# A nanobody against the Streptomyces mobaraensis metalloprotease inhibitor

The starting design is a nanobody (VHH) that sits with all three CDR loops against the transglutaminase-activating metalloprotease inhibitor of Streptomyces mobaraensis. Numbering runs sequentially along each chain and follows no antibody scheme.

Target sequence: SLYAPSALVLTVGQGDKAASAGVQRAVTLNCMPKPSGTHPDARGACDQLRAASGNFAEITKIKSGTACTKEWNPFVVTAEGVWEGQRVKYEHTFANPCEMKAGKGTVFEF

Starting nanobody: AVQLQASGGGFVQPGGSLRLSCAASGFTIEYEAMGWFRQAPGKEREFVSAIDGFIDKTYYADSVKGRFTISRDNSKNTVYLQMNSLRAEDTATYYCARLGGVAGELRFRPSAYDVWGQGTQVTVSS

The two are predicted to dock like this:
Amino acid sequence: SLYAPSALVLTVGQGDKAASAGVQRAVTLNCMPKPSGTHPDARGACDQLRAASGNFAEITKIKSGTACTKEWNPFVVTAEGVWEGQRVKYEHTFANPCEMKAGKGTVFEF
Amino acid sequence: AVQLQASGGGFVQPGGSLRLSCAASGFTIEYEAMGWFRQAPGKEREFVSAIDGFIDKTYYADSVKGRFTISRDNSKNTVYLQMNSLRAEDTATYYCARLGGVAGELRFRPSAYDVWGQGTQVTVSS
Repeated sequence: SLYAPSALVLTVGQGDKAASAGVQRAVTLNCMPKPSGTHPDARGACDQLRAASGNFAEITKIKSGTACTKEWNPFVVTAEGVWEGQRVKYEHTFANPCEMKAGKGTVFEF
Repeated sequence: AVQLQASGGGFVQPGGSLRLSCAASGFTIEYEAMGWFRQAPGKEREFVSAIDGFIDKTYYADSVKGRFTISRDNSKNTVYLQMNSLRAEDTATYYCARLGGVAGELRFRPSAYDVWGQGTQVTVSS
């Protein structure tokens, strides 16, 4: 049977835009035919993405009740590749490390 | 210039303790992954421990779990390795390093690290 591919390169960098931030760390994540890649919890990351129907904005949403300072020390996360056959180019900027810790989920925890 | 300076090695009896330090300059360690590796003569450089400020996790090789503790002091930009219950097989040159551009499963490989300190020798009773 056929399956739609899900294969991504995920990055984290220090800065407010992916175009200008250096890549601090990167992993590959494949979710079809099975979880694989260099992500340390590929199964967990793929499960989180499936639960969100591939919506990265749901992954990076800050949990209600999170107490963070208003410090500006931005970190940017990216996802690029395909998810279930569709092109993905996602970028999200966290204002500071506190917000990033609250919003990186399993997908960006590497 | 980005540099790492490892120190704190020496001679110690089996069962003894040493604390290694790795001072960083040219970058801040707070949100970096920093690691300790060691190399005995005639052997490959092997992973010992790592501390990752980005994901707030520490890692240890099985051979050192329960005996070594990695820590850091961001105000001094320094990573530490507290080595307790030292054994003869811990004799090696210890190197600190910064993880470079990759993460996840590759963090245990020396090839994943882009900045290396000069080593500090640890000798546990000859």

In CDR1, Tyr31 rests on target Phe75 and Pro97. In CDR2, Asp52 and Asp56 form salt bridges with target Arg25 and Lys101 respectively, Phe54 lies against target Val12, Arg25, Met100 and Lys104, and Ile55 meets target Glu109 and Phe110. CDR3 hydrogen-bonds to the target's backbone at Gln24, Ala26, Thr38 and Phe110.

All structures and outcomes here are predictions about the interface, untested by experiment. Each step mutates the incumbent, the best design so far.

## Around target Arg25

Step 1 is D52E, and predicted binding is far weaker. Binder Asp52 pairs with target Arg25, whereas the Glu52 variant cannot be placed reliably on the target. Glutamate keeps the charge and adds one methylene, so the site probably depends on where the carboxylate sits as well as on its charge.

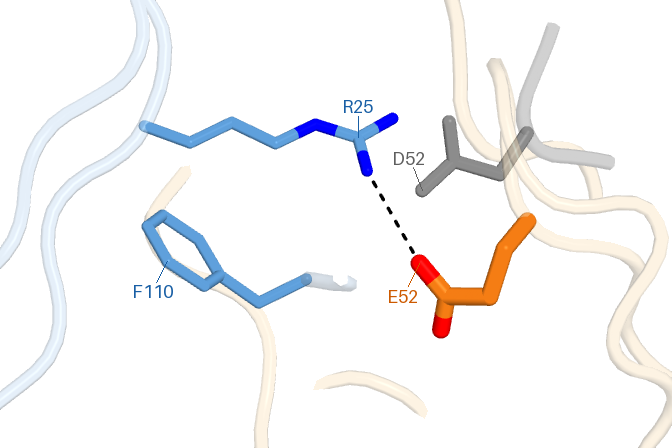
D52E beside target Arg25 and Phe110, with the old side chain in gray, the new one in orange and target residues in blue. Throughout, dashed lines are the polar contacts of just the one model drawn; the discussion ignores those that don't recur across predictions.

Step 2, E32N+V102G, ranks lower and yields no dependable pose. Binder Glu32 only grazes target Gln24 and Arg25, and Val102 only grazes Arg25 and Ala26, so direct contacts explain little. Another glycine may make the glycine-rich CDR3 too flexible, but the mutations are not tested separately.

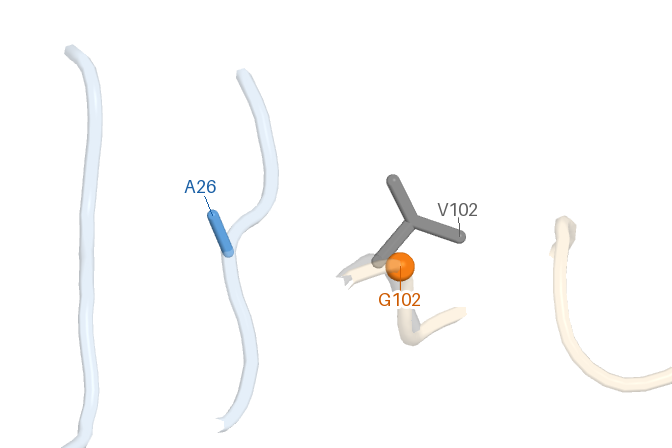
V102G next to target Ala26.

Step 3 makes G101W, which is expected to reduce affinity. Binder Gly101 bonds backbone to backbone with target Gln24 and Ala26; Trp101 keeps the Ala26 bond but merely leans on Gln24. Although binder Glu32 gains contact with target Val23, Tyr31 and Ala103 lose their backbone bonds and Leu106 leaves target Thr38. The large indole appears to displace its neighbours. The starting design remains the incumbent.

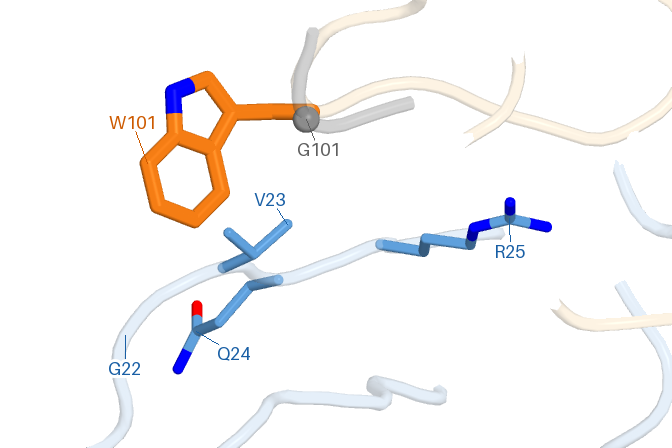
G101W with target Gly22, Val23, Gln24 and Arg25.

## The Phe75 patch and the Thr38 loop of the target

For step 4, Y31A+V102L, the predicted effect is negative, and the binding mode becomes uncertain. Alanine removes the ring that binder Tyr31 lays on target Phe75 and Pro97, while Val102 has little contact to lose. Lost hydrophobic packing is a plausible cause, though this pair does not isolate it.

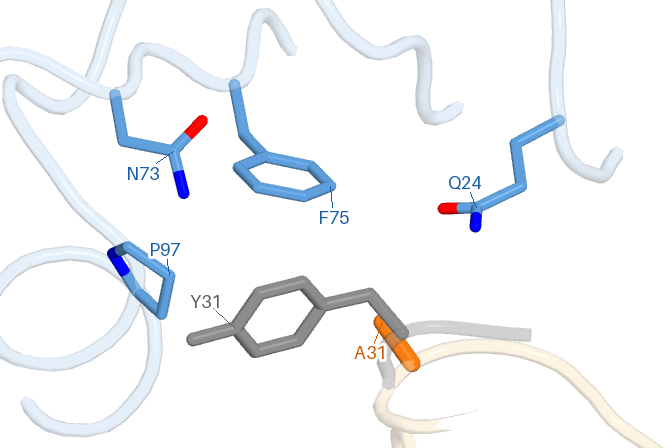
Y31A with target Gln24, Asn73, Phe75 and Pro97.

Step 5, Y31L+E105R, leaves predicted binding about the same and is not carried forward. Binder Leu31 still covers target Phe75 and Pro97, with its backbone bond moving from Gln24 to Arg25. Binder Arg105 keeps the backbone bond to target Thr38 and trades packing there for a bond to Gly37. Elsewhere, binder Gly53 gains a bond to target Lys101 and Ala103 loses its bond to Ala26. Apparently position 31 need not be aromatic, nor position 105 acidic.

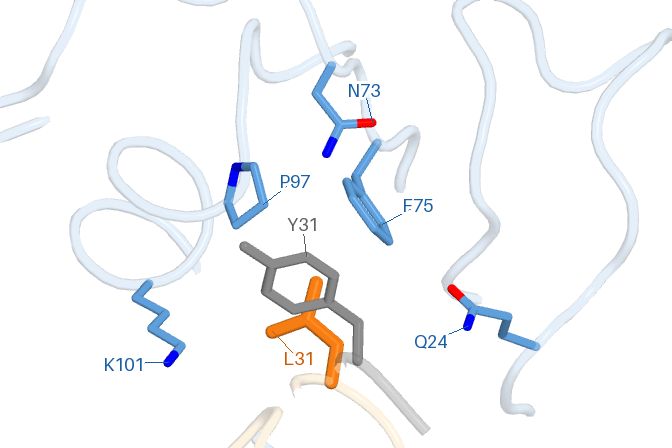
Y31L with target Gln24, Asn73, Phe75, Pro97 and Lys101.

Step 6 combines D52Y+E105L and gives a much poorer predicted binder, with no trustworthy placement. Tyrosine cannot reproduce the salt bridge from binder Asp52 to target Arg25, whereas leucine could in principle keep the backbone bond to target Thr38. Together with step 1, this makes position 52 the likelier cause.

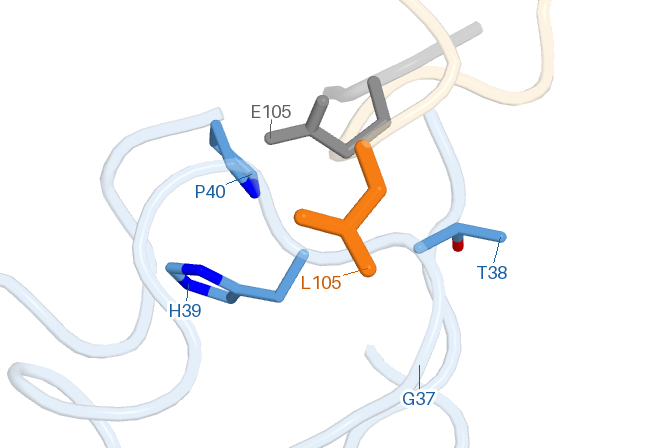
E105L beside target Gly37, Thr38, His39 and Pro40.

## CDR3 along the target's backbone

Step 7, E32N+G101V+E105W, ranks slightly higher and becomes the incumbent. Binder Val101 gives up glycine's bond to target Gln24, keeps the one to Ala26 and adds packing against Arg25. Binder Trp105 preserves the contacts with target Thr38 and adds a hydrogen bond to the Gly37 backbone, while Asn32 stays marginal. A compact branched side chain may fit at 101 where tryptophan does not, but the small gain belongs to the set as a whole.

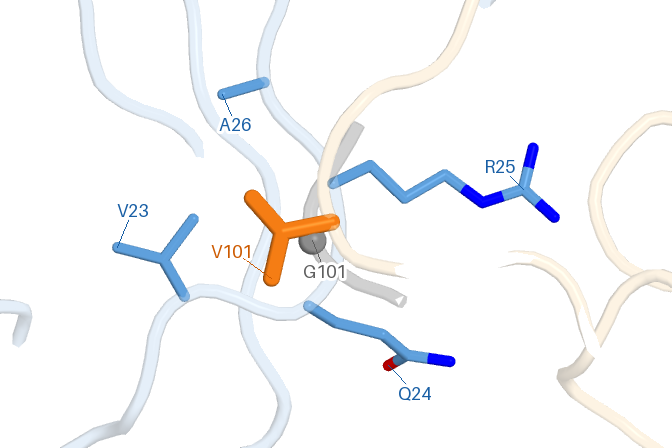
G101V with target Val23, Gln24, Arg25 and Ala26.

In step 8, N32Y+D52Q+W105L has a strongly negative predicted effect, and no reliable complex emerges. Glutamine can hydrogen-bond but lacks the charge that binder Asp52 offers target Arg25. That loss fits the earlier results at 52, although added bulk at 32 and removal of the indole beside target Thr38 may contribute.

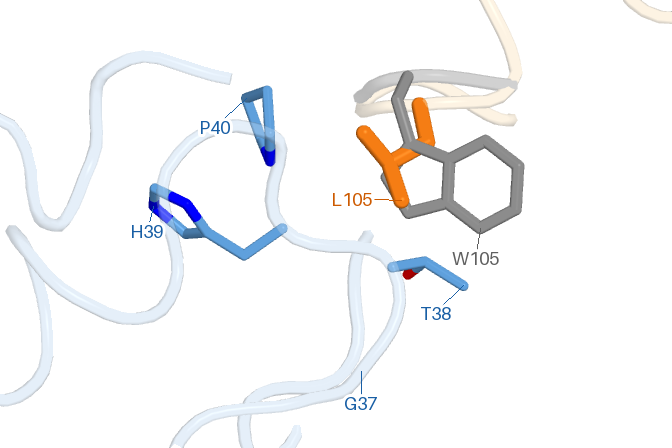
W105L beside target Gly37, Thr38, His39 and Pro40.

Step 9, V101I+V102L, is expected to enhance affinity, and both mutations join the incumbent. Their own contacts are unchanged: binder Ile101 lies on target Arg25 and bonds to Ala26, which Leu102 only brushes. The visible gain is at binder Trp105, which now bonds to the backbone of target His39 and rests on Pro40. Slightly larger aliphatic residues may seat the loop better, though neither can be credited alone.

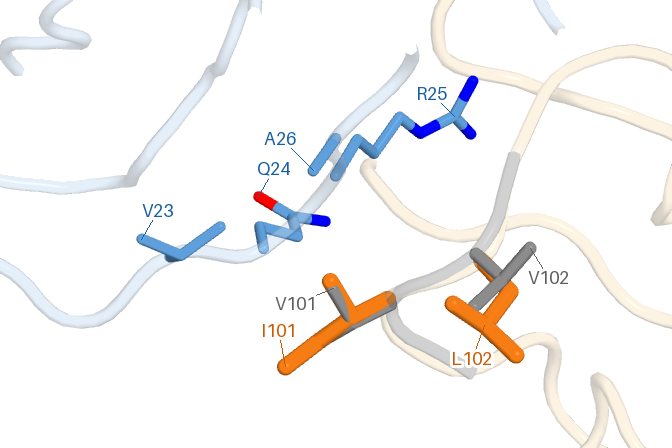
V101I+V102L with target Val23, Gln24, Arg25 and Ala26.

Step 10, W105A+R107Y, ranks far lower and leaves the pose unresolved. Alanine strips away the ring that binder Trp105 sets against target Thr38 and Pro40. Tyrosine replaces binder Arg107, which bonds to the backbone of target Phe110 despite lying near the similarly charged Arg25. Any relief of that repulsion seems outweighed by one or both losses.

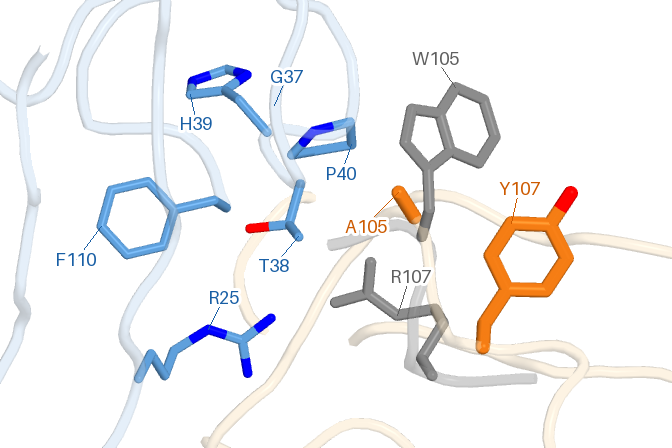
W105A+R107Y with target Arg25, Thr38, Pro40 and Phe110.

Step 11 tests W105N alone; the predicted effect is neutral, so Trp105 stays. Binder Asn105 keeps the backbone bond and packing at target Thr38, bonds to Gly37 in place of His39 and no longer reaches Pro40. Binder Ile55 also slips off target Phe110. The indole thus looks dispensable, which shifts suspicion in step 10 toward R107Y and suggests that the new Trp105 contacts do not fully explain step 9.

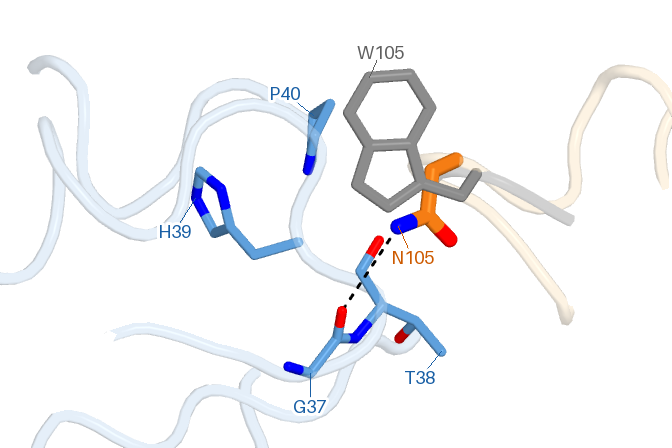
W105N beside target Gly37, Thr38, His39 and Pro40.

## CDR2 against the target's helix and C-terminal loop

With F54R+A103L in step 12, predicted binding is much weaker and the nanobody finds no convincing position. In the incumbent, Phe54 sits among target Val12, Arg25, Phe75 and Met100, and Ala103 fits against target Arg25 and Phe110 while bonding to Ala26. Arginine would bring positive charge into a largely nonpolar patch bordered by basic residues, and leucine may crowd the backbone pairing. Either could account for the drop.

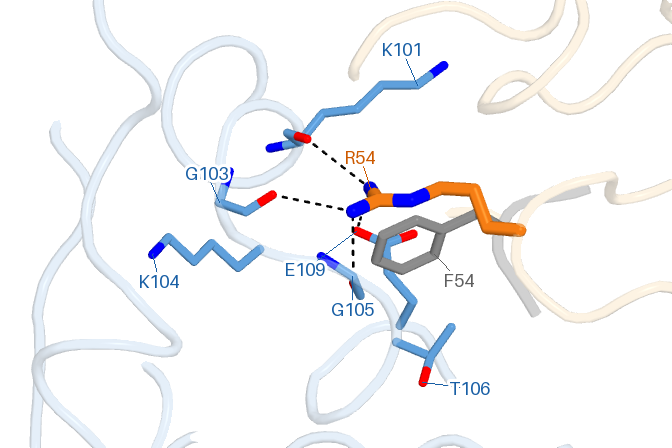
F54R, with the old binder laid onto the new pose, near target Lys101, Lys104, Thr106 and Glu109.

Step 13, D56W, ranks level with the incumbent and is not kept. The salt bridge from binder Asp56 to target Lys101 gives way to an indole lying against Lys101 and Lys104, whose long methylene chains offer nonpolar surface. Binder Lys57 gains a salt bridge to target Glu109, and Gly104 a backbone bond to target Phe110. These additions appear to offset the lost charge pair.

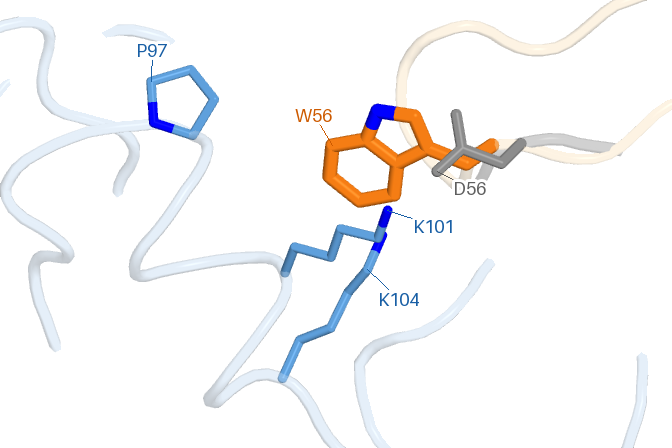
D56W with target Pro97, Lys101 and Lys104.

Step 14 introduces I55F, a slightly better predicted binder and the new incumbent. Where binder Ile55 touches target Glu109 and Phe110, Phe55 spans Arg25, Met100, Lys104 and Glu109. Binder Phe54 moves off target Val12 and Arg25 to meet Pro97 and make a backbone bond to Lys101, and Lys57 pairs with target Glu109. The new ring partly takes over surface from its neighbour, which may be why the gain is small.

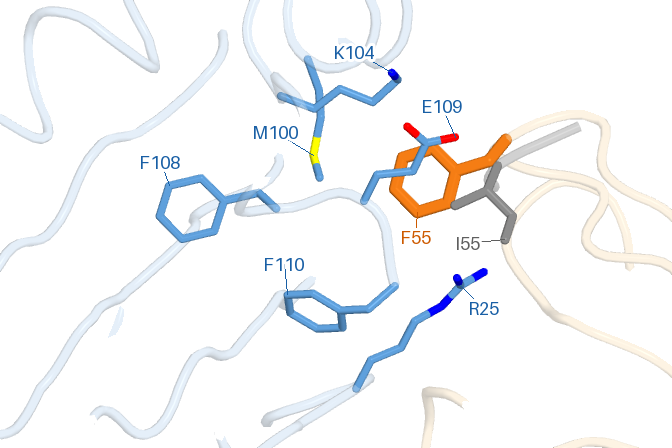
I55F with target Arg25, Met100, Lys104, Phe108, Glu109 and Phe110.

Step 15, A33D+F55V+W105S, is expected to reduce affinity sharply, and its pose is too uncertain to interpret. Valine probably cannot span the surface that binder Phe55 covers, and serine offers little bulk against target Thr38. Binder Ala33 only skims target Arg25, and placing an acid there does not rescue the combination. The individual contributions remain unknown.

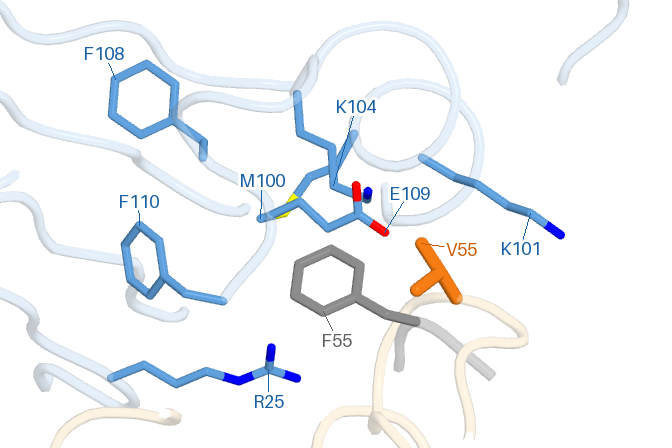
F55V with target Arg25, Met100, Lys104, Glu109 and Phe110.

The predicted effect of step 16, F54M+K57N, is negative. Binder Met54 keeps the ring's partners, target Phe75, Pro97 and Met100, and both it and Phe55 add packing on Lys101. Binder Tyr31 also gains a backbone bond to target Arg25. However, Asn57 reduces the salt bridge with target Glu109 to a hydrogen bond, binder Asp52 and Phe55 lose their hold on target Arg25, and Ile101 loses packing on target Ala26. The missing salt bridges plausibly outweigh the additions.

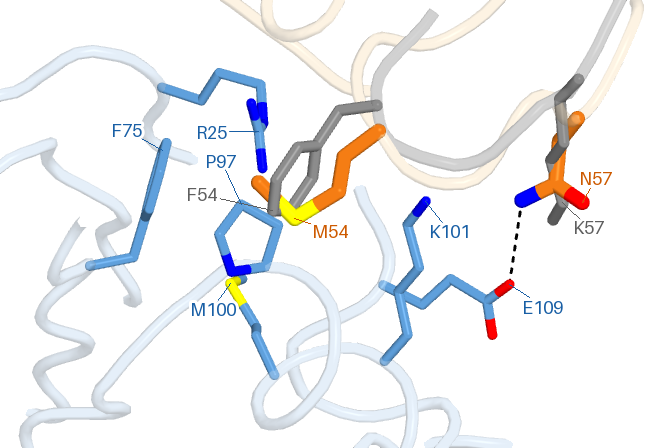
F54M+K57N with target Arg25, Phe75, Pro97, Met100, Lys101 and Glu109.

Step 17, F54D+F55W+W105Y, ranks far lower, without a credible bound structure. Aspartate puts a charge where binder Phe54 meets target Phe75, Pro97 and Met100, and burying it there is likely costly. Tryptophan may also overfill the Phe55 site. Tyrosine beside target Thr38 seems the mildest change, given the variety tolerated at binder position 105.

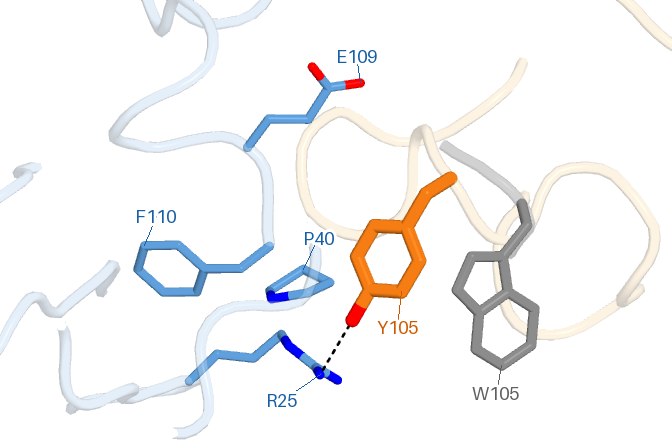
W105Y, with the old binder laid onto the new pose, shown with target Arg25, Pro40, Glu109 and Phe110.

## The whole interface

The best design is the incumbent from step 14, carrying E32N+I55F+G101I+V102L+E105W relative to the start. It ranks far higher than the starting design, and its interface is predicted with moderate confidence.

Final nanobody: AVQLQASGGGFVQPGGSLRLSCAASGFTIEYNAMGWFRQAPGKEREFVSAIDGFFDKTYYADSVKGRFTISRDNSKNTVYLQMNSLRAEDTATYYCARLGILAGWLRFRPSAYDVWGQGTQVTVSS

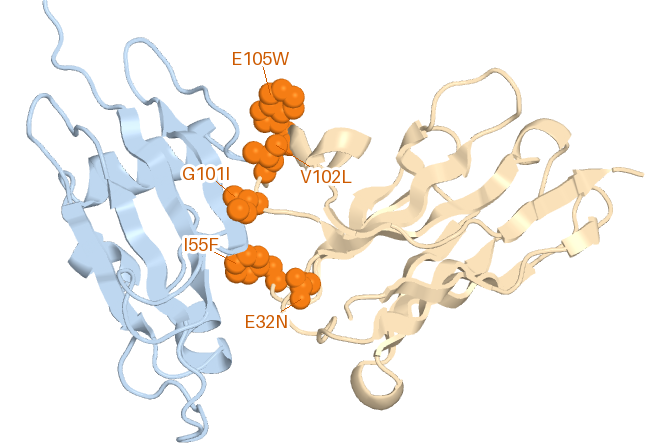
The final complex, with the target in pale blue, the binder in pale orange and side chains that differ from the start as orange spheres.

The predictions favor a binder built around target Arg25, with the short acid Asp52 pairing with its charge and Phe55 and Ala103 lying against it. Every variant that replaces Asp52 ranks far lower, although only glutamate is tested alone. The target's nonpolar patch of Phe75, Pro97 and Met100 appears to want hydrophobic partners: tyrosine or leucine at binder position 31 and phenylalanine at 54. Nearby, binder Lys57 complements target Glu109, and position 56 can meet target Lys101 with either aspartate or tryptophan.

In CDR3, the predictions favor preserving backbone bonds to target Ala26, Thr38 and Phe110. The best arrangement has medium-sized aliphatic residues at 101 and 102 and retains Ala103 and Arg107. Position 105 is more permissive: tryptophan, asparagine, glutamate and arginine all maintain the bond to target Thr38.

The clearest things to avoid are a longer acid at binder position 52 and a bulky ring at 101. On the weaker evidence of combined mutations, the predictions also disfavor a neutral residue at 52, a charge at 54, small side chains at 31, 55 or 102, added bulk at 103, and the loss of Lys57 or Arg107.